# Nanobody variants against a TfoX N-terminal domain-containing protein

The target is a TfoX N-terminal domain-containing protein from Archaea.

Target sequence: MKWYNEELTSKLRESLEKEIIGWYKVTSKKMLGCPCYLANGKMFAGLITKAVVITKLTEFEIIEIKKLHETKPFNVGGKTLKKWGCLPLDPIDLKSILPLIVKSYERALNKK

Starting nanobody, numbered sequentially along the chain: QVQLQESGGGLVQAGGSLRLSCAASGSNFRISRMGWYRQAPGKQRELVAHSFGEYGEVYADSVKGRFTISRDNAKNTVYLQMNSLKPEDTAVYYCNAFVRTSSGDYYDYWGQGTQVTVSS

Co-folded model of the target and the binder:
């Protein structure tokens, strides 16, 4: 199963990386072919085809996202990761979710 | 060219407060992010707080609830209100700005630092 198509997602990836790659202690790597972004070694965001994944959100924040954005479940190894926000997104709309990415980043940065 | 000027450091007793300011000056630039780092003797520089403008703020856990970052975009100035200071907060505090120039390039700028000393 291929979760990430670079040709279809390159503009979203470029927009996201323009915002986050220079943040304090941020690194990137690929996991299962998907770009993943880590703060202090802990994942806070990533990409699948045409969607941004945000990994360190509260259940309340997930509920609030569903009111404003189309979301889809994210499955890894046969499990749905309910605390991960998976948001299909055009690159121009990236700024609307930056507050959530910043929150996820802070949690990853401070995670022990 | 962008220059960062910190002010507001000094000596304060534990439990006290200080307010740091950092003004960015220059021409034809736009500040994307501004924040504060600190370095104590013998330690690596660490993040204290970052302002992402309308997208929020990030704090190190060691200062949450005690320090507040704020930003005045009209003055290109960031502030750090430091309350309930502890001796462990003793460090040189550095202002950092991530700046977009008129040519579209991005640069990190650092101030020269301001000393904060918290006595017990």
């Amino acid at each position: 199963m291929k979760w990430y198509n670079e040709e279809l997602t390159s503009k979203l990836r470029e927009s996201l990386e323009k915002e986050i790659i220079g943040w304090y202690k941020v690194t990137s790597k690929k996991m299962l072919g998907c770009p993943c972004y880590l703060a202090n070694g802990k994942m806070f965001a990533g990409l699948i085809t045409k969607a941004v994944v945000i990994t360190k959100l509260t259940e309340f924040e997930i509920i609030e996202i569903k009111k404003l954005h189309e979301t889809k479940p994210f499955n890894v190894g046969g499990k749905t990761l309910k605390k991960w926000g998976c948001l299909p997104l055009d690159p121009i709309d990236l700024k609307s979710i930056l507050p959530l990415i910043v929150k996820s980043y802070e949690r990853a940065l401070n995670k022990k | 060219q962008v220059q960062l000027q910190e002010s507001g450091g000094g000596l304060v007793q534990a439990g006290g407060s200080l307010r740091l300011s950092c003004a960015a000056s220059g021409s034809n630039f736009r500040i994307s992010r501004m924040g504060w780092y600190r370095q104590a003797p013998g330690k690596q520089r660490e993040l204290v707080a970052h302002s992402f403008g309308e997208y929020g703020e990030v704090y190190a856990d060691s200062v949450k609830g005690r320090f507040t970052i704020s930003r005045d975009n009209a003055k290109n100035t960031v502030y750090l209100q430091m309350n309930s200071l502890k001796p462990e907060d003793t460090a040189v505090y550095y202002c950092n700005a991530f700046v977009r120039t008129s040519s579209g390039d991005y640069y990190d700028y650092w101030g020269q630092g301001t000393q904060v000393t918290v006595s017990s």

Every structure and binding outcome here is computed, not measured.

1. Which direction does binding move with F52K+R100N, taking the starting nanobody as the reference? Prediction: Sharply downward. In the reference, binder F52 in CDR2 rests against target W23, V102 and Y105, while binder R100 in CDR3 lies near the like-charged target K18. The variant has no reliable pose. Putting a charge on that hydrophobic patch probably outweighs any relief from repulsion, though neither change is isolated.

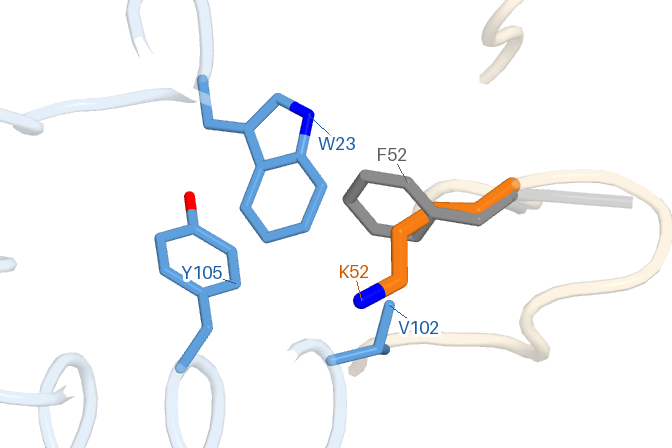
F52K laid onto the reference pose, with the old side chain gray, the new one orange, and target W23, V102 and Y105 blue. Throughout, dashed lines are the polar contacts of just the one model drawn; the discussion ignores those that don't recur across predictions.

2. Relative to the reference, is the E57Y variant a tighter or a looser binder? Prediction: Much looser. Binder position 57 in CDR2 only grazes target V102 and E106, whether it holds a charged glutamate or a bulky tyrosine. The contacts do not explain the loss.

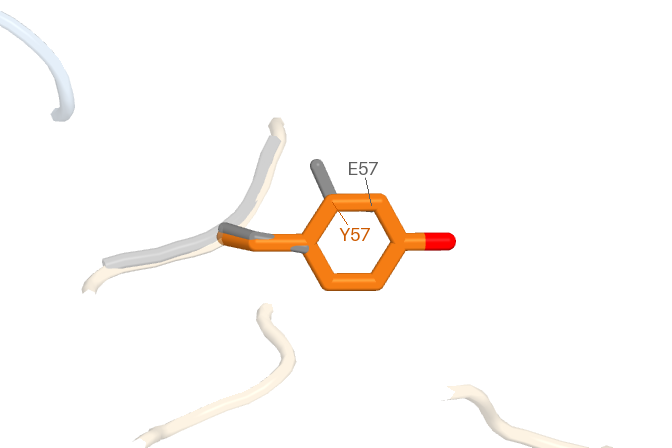
E57Y, with no target residue near enough to draw.

3. Does the R33I+F52N variant bind less or more avidly than the reference? Prediction: Far less avidly. Binder R33 in CDR1 and F52 both lean on target W23 in the reference, but the variant cannot be placed with confidence. Small, polar asparagine is plausibly a poor substitute for the phenyl ring, although R33I may contribute.

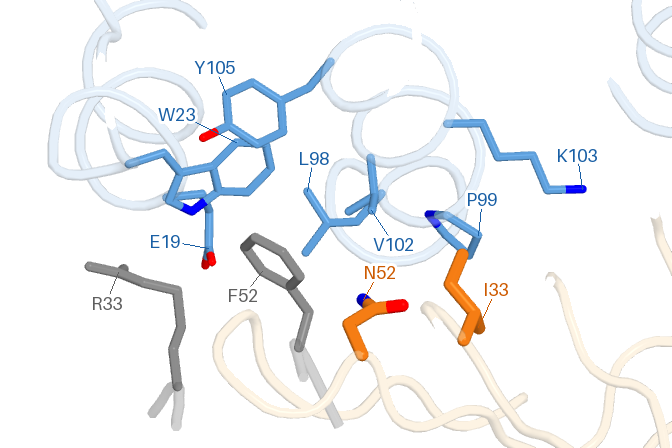
R33I+F52N with target W23, V102, Y105 and nearby residues.

4. Does F52W affect how the nanobody binds? Prediction: It seems to, and binding weakens greatly. This change alone leaves the pose uncertain. Tryptophan is still aromatic, which suggests that the space among target W23, V102 and Y105 suits the size and shape of phenylalanine in particular.

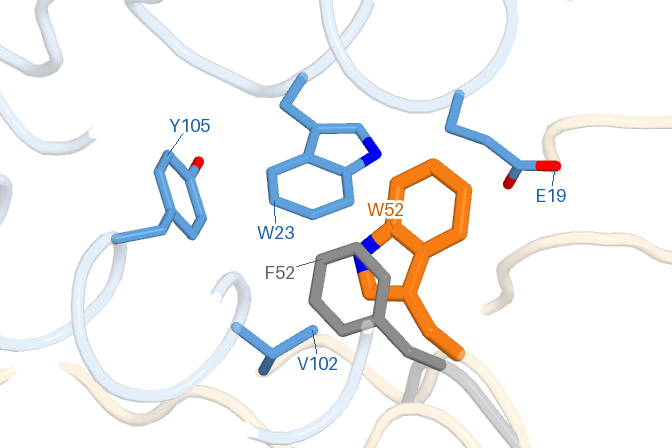
F52W laid onto the reference pose beside target E19, W23, V102 and Y105.

5. Which way does binding move with R33L+E57K+V58K? Prediction: Steeply downward. Binder V58 in CDR2 ordinarily sits against target Y105 and E106, and no dependable complex emerges for the variant. Lysines might seem good partners for target E106, but losing compact, nonpolar packing may cost more. The separate effects of the three changes are unknown.

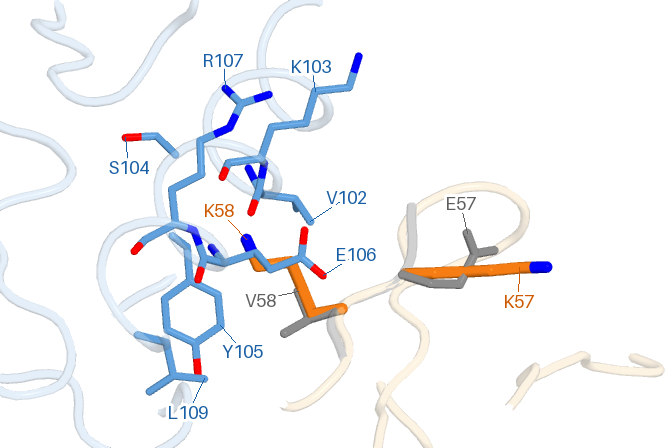
E57K+V58K laid onto the reference pose near target V102, Y105, E106 and L109.

6. Is R33K+F52Y+G56S a tighter or a looser binder than the reference? Prediction: Much looser. The changes look conservative, yet the model settles on no pose. A hydroxyl at binder position 52 may crowd target W23, V102 and Y105. Binder G56 has no consistent contact, but serine could restrict the loop, and the lysine at 33 may cover target W23 less well.

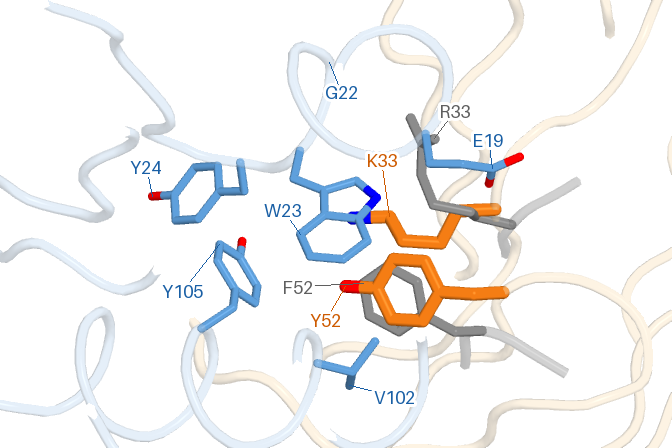
R33K+F52Y with target G22, W23, V102, Y105 and their neighbours.

7. Does Y55D+Y59F+Y106S bind less or more avidly than the reference? Prediction: Much less avidly. In the reference, CDR2 residue Y55 lies across target K95, L98 and P99, binder Y59 makes backbone hydrogen bonds with target E106 and N110, and binder Y106 skims target K18. The variant's placement is uncertain. Aspartate seems ill suited to the leucine and proline surface, though it is not tested alone.

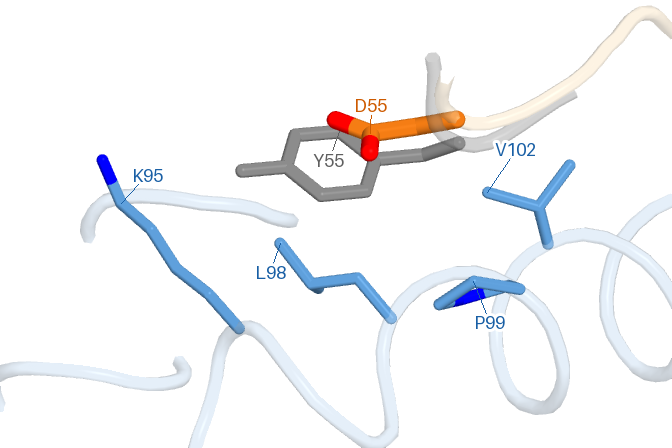
Y55D laid onto the reference pose by target K95, L98, P99 and V102.

8. Does Y55W+Y59N affect binding? Prediction: Apparently so, as binding weakens severely. No trustworthy pose remains. Tryptophan may be too bulky for the seat of binder Y55 on target K95, L98 and P99, or asparagine may unsettle the stretch of nanobody that hydrogen-bonds to target E106 and N110.

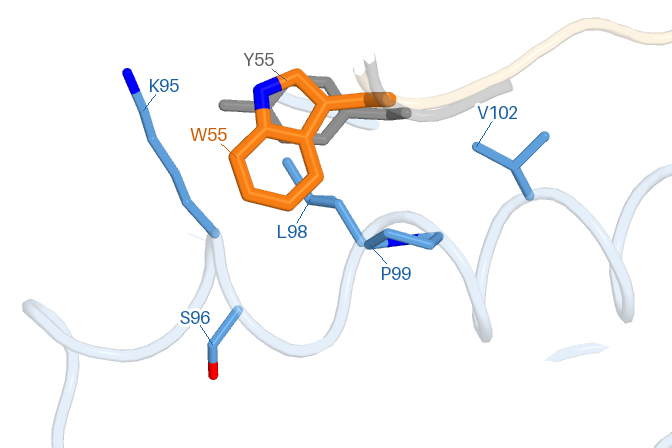
Y55W laid onto the reference pose by target K95, S96, L98, P99 and V102.

9. Which direction does binding move with Y55M+R100N? Prediction: Far downward. The complex is unresolved despite the removal of a positive charge near target K18. Flexible methionine may not reproduce the flat face that tyrosine offers target L98 and P99. R100N also appears in variant 1, however, so it could share the blame.

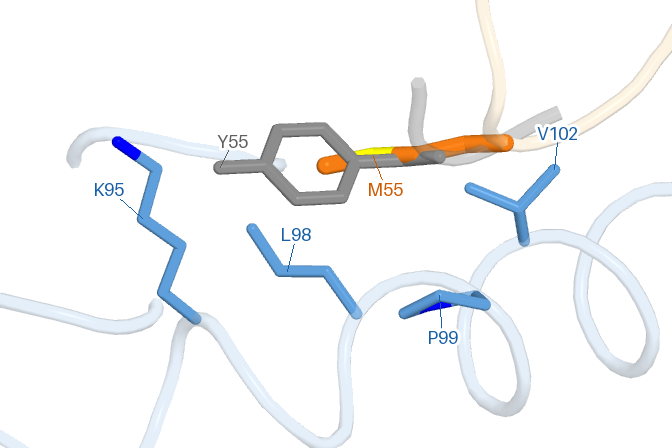
Y55M with target K95, L98, P99 and V102.

10. Relative to the reference, is S32K+Y106D tighter or looser? Prediction: Tighter. Binder position 32 in CDR1 has no lasting contact before or after, and position 106 in CDR3 gives up its faint touch on target K18. Altered charge around the interface might help, but the contacts do not account for the gain. Both changes carry forward into the new reference.

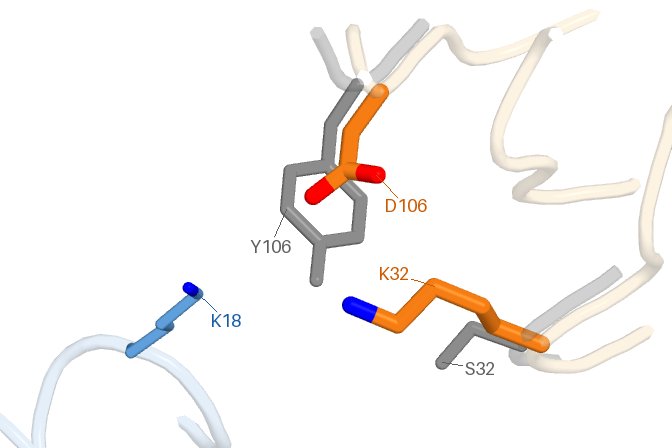
S32K+Y106D with target K18.

11. Does R33T+V58I bind less or more avidly than the reference? Prediction: Far less avidly. Binder R33 rests on target W23 and, in this reference, hydrogen-bonds to the backbone of target G22. The shorter threonine does neither. Binder I58 keeps valine's contacts with target Y105 and E106, but the pose shifts and binder D61 loses its backbone hydrogen bond with target N110. These losses may underlie the drop.

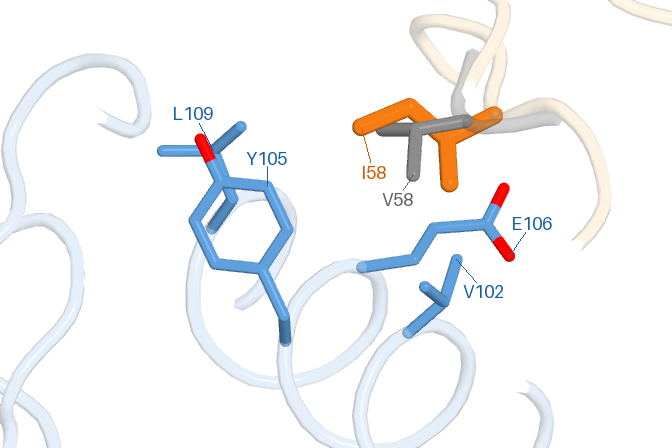
V58I with target V102, Y105, E106 and L109.

12. Does R33T+V58I+F98N affect binding? Prediction: It seems to, and binding improves. Binder T33 again lacks arginine's contacts, and framework L47 leaves target Y24, but I58 now reaches target V102 as well as Y105 and E106. Only F98N separates this variant from the previous one, so it makes the difference in this background. Neither residue at that CDR3 position steadily touches the target, suggesting an indirect effect, perhaps on loop shape. All three changes join the reference.

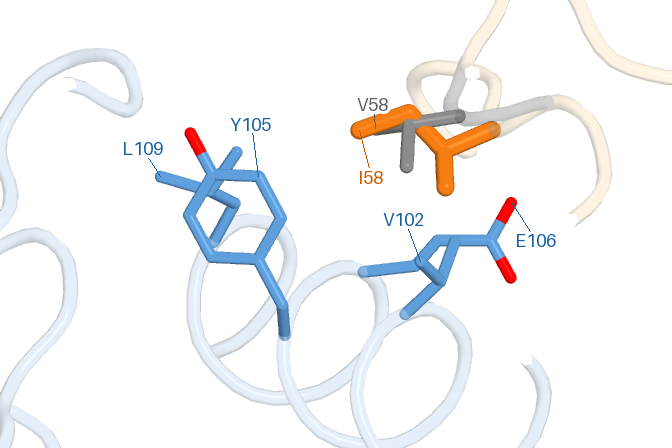
V58I beside target V102, Y105, E106 and L109.

13. Which way does binding move with F52M? Prediction: Sharply downward. The nanobody adopts a different pose, with M52 against target P99 and L100 instead of W23, V102 and Y105. Hydrophobicity alone seems insufficient to hold the original site, and the rigid phenyl ring probably matters.

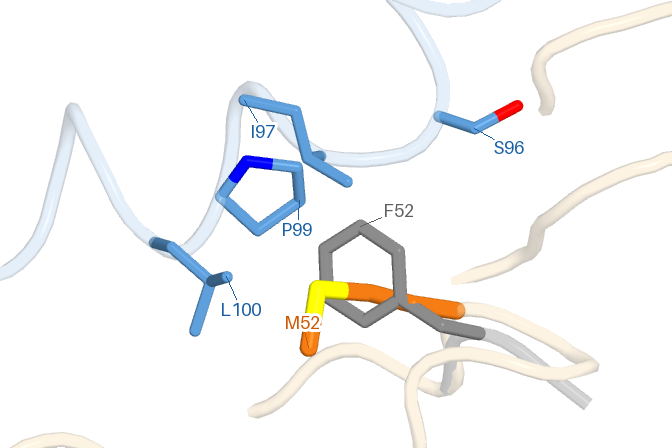
F52M with target S96, I97, P99 and L100, the reference laid onto the variant's pose.

14. Is E57A+I58L+Y59L a tighter or a looser binder than the reference? Prediction: Far looser. The model gives no convincing arrangement. Binder E57 only brushes target K103 and E106, whereas I58 and Y59 engage that helix closely. Leucine branches farther from the backbone than isoleucine and may fit target V102 and Y105 poorly, but any of the three changes could matter.

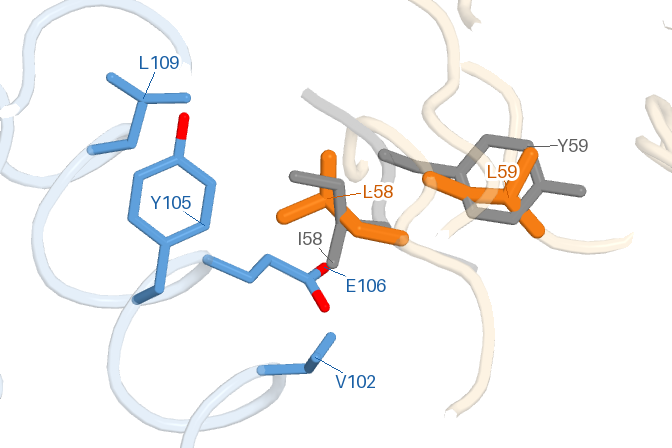
I58L+Y59L with target V102, Y105, E106 and L109.

15. Does F52T+Y55K+I58R bind less or more avidly than the reference? Prediction: Much less avidly. Three binder side chains that together cover target W23, L98, P99, V102 and Y105 become polar or charged, and no clear pose results. This largely nonpolar surface is probably left without a matching partner.

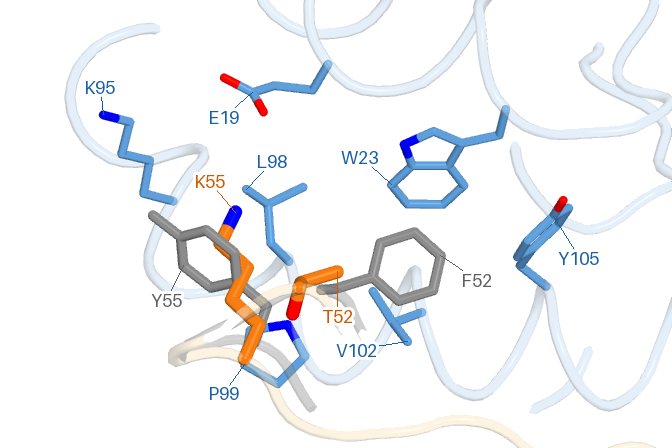
F52T+Y55K laid onto the reference pose near target W23, K95, L98, P99, V102 and Y105.

16. Does I58H+Y59R affect binding? Prediction: It appears to, with binding greatly weakened. The variant cannot be positioned reliably. Histidine is more polar than isoleucine and may sit badly on target V102 and Y105. Any attraction between the new arginine and target E106 seems not to compensate.

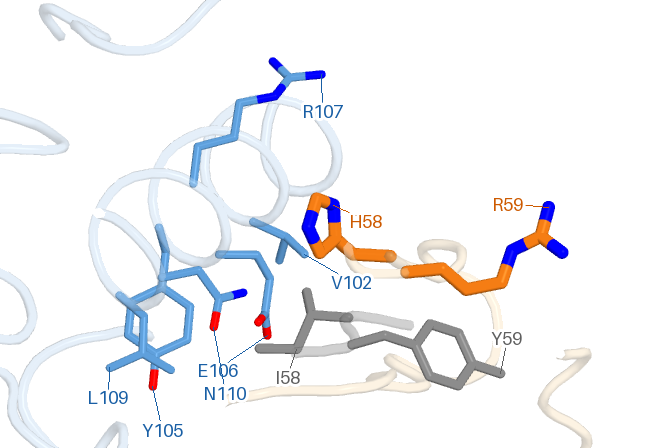
I58H+Y59R with target V102, Y105, E106, R107, L109 and N110.

17. Which direction does binding move with E57D+I58V? Prediction: Downward. Each side chain loses one carbon. Binder D57 grazes only target E106, no longer K103, while V58 keeps target E106 but loses V102 and Y105. Reduced nonpolar contact is a plausible cause in this background, though the changes are not separated.

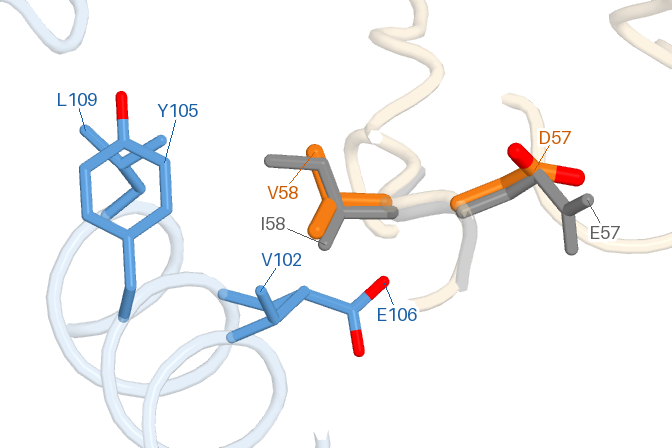
E57D+I58V with target V102, Y105, E106 and L109.

18. Relative to the reference, is Y55G+I58L+Y59W tighter or looser? Prediction: Much looser. No credible pose is found. Glycine removes the ring that covers target K95, L98 and P99, a likely cost, while leucine and tryptophan may disturb the fit along target Y105, E106 and N110.

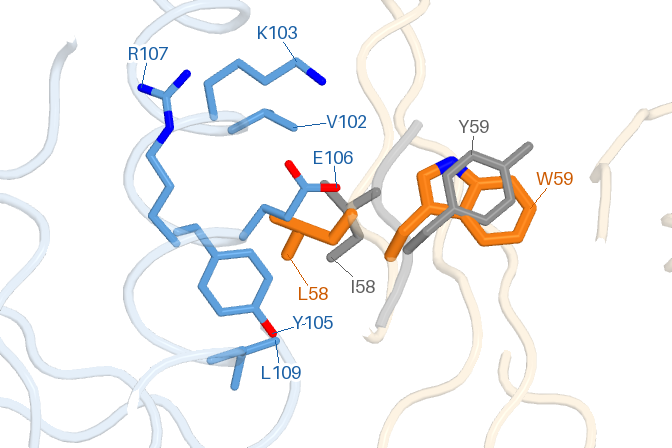
I58L+Y59W laid onto the reference pose near target V102, Y105, E106 and L109.

19. Does D108G bind less or more avidly than the reference? Prediction: More avidly. Binder D108 in CDR3 just skims target G22, and glycine makes no regular contact. Elsewhere, binder K32 gains a salt bridge with target E19, and binder G104 gains a backbone hydrogen bond with target K18. Glycine may let CDR3 settle differently, or removing the acid may free K32 to pair with the target. The change is kept.

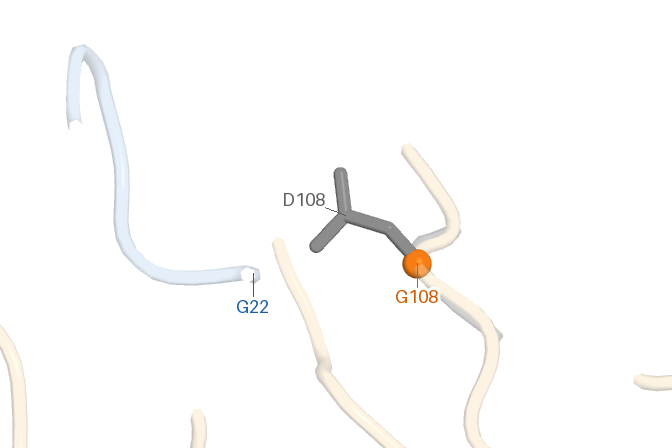
D108G with target G22.

The best design is variant 19, which carries S32K+R33T+V58I+F98N+Y106D+D108G. It is predicted to bind far better than the starting nanobody, and its interface is modelled with confidence.

Final sequence: QVQLQESGGGLVQAGGSLRLSCAASGSNFRIKTMGWYRQAPGKQRELVAHSFGEYGEIYADSVKGRFTISRDNAKNTVYLQMNSLKPEDTAVYYCNANVRTSSGDDYGYWGQGTQVTVSS

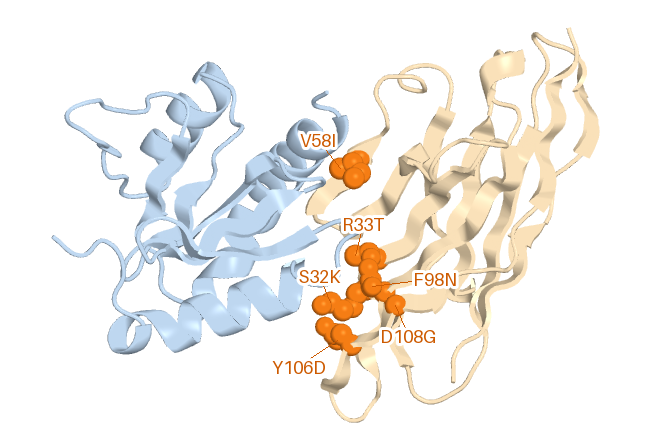
The final complex, with the target pale blue, the binder pale orange and the side chains that differ from the start as orange spheres.

For this target, the predictions favor a closely fitted, largely nonpolar CDR2. That means phenylalanine at binder position 52 for target W23, V102 and Y105, tyrosine at 55 for target K95, L98 and P99, and a beta-branched residue such as isoleucine at 58 for target Y105 and E106. The evidence is clearest at 52, where both tryptophan and methionine fare badly as single changes.

Around this core, the favored design keeps backbone hydrogen bonds between binder Y59 and target E106 and N110, and between binder D61 and target N110. Binder lysines K32 and K64 pair with target E19 and E106, respectively, while binder K32 and G104 hydrogen-bond with target K18. Framework aromatics Y37 and W110 rest against target Y24, which also shares a backbone hydrogen bond with binder R45.

The predictions argue against adding charge to the CDR2 packing positions, swapping their rings, or assuming that a light contact such as binder E57 is free to vary. They favor keeping that core while adjusting CDR1 and CDR3, where asparagine at 98 and glycine at 108 appear to help without steadily touching the target.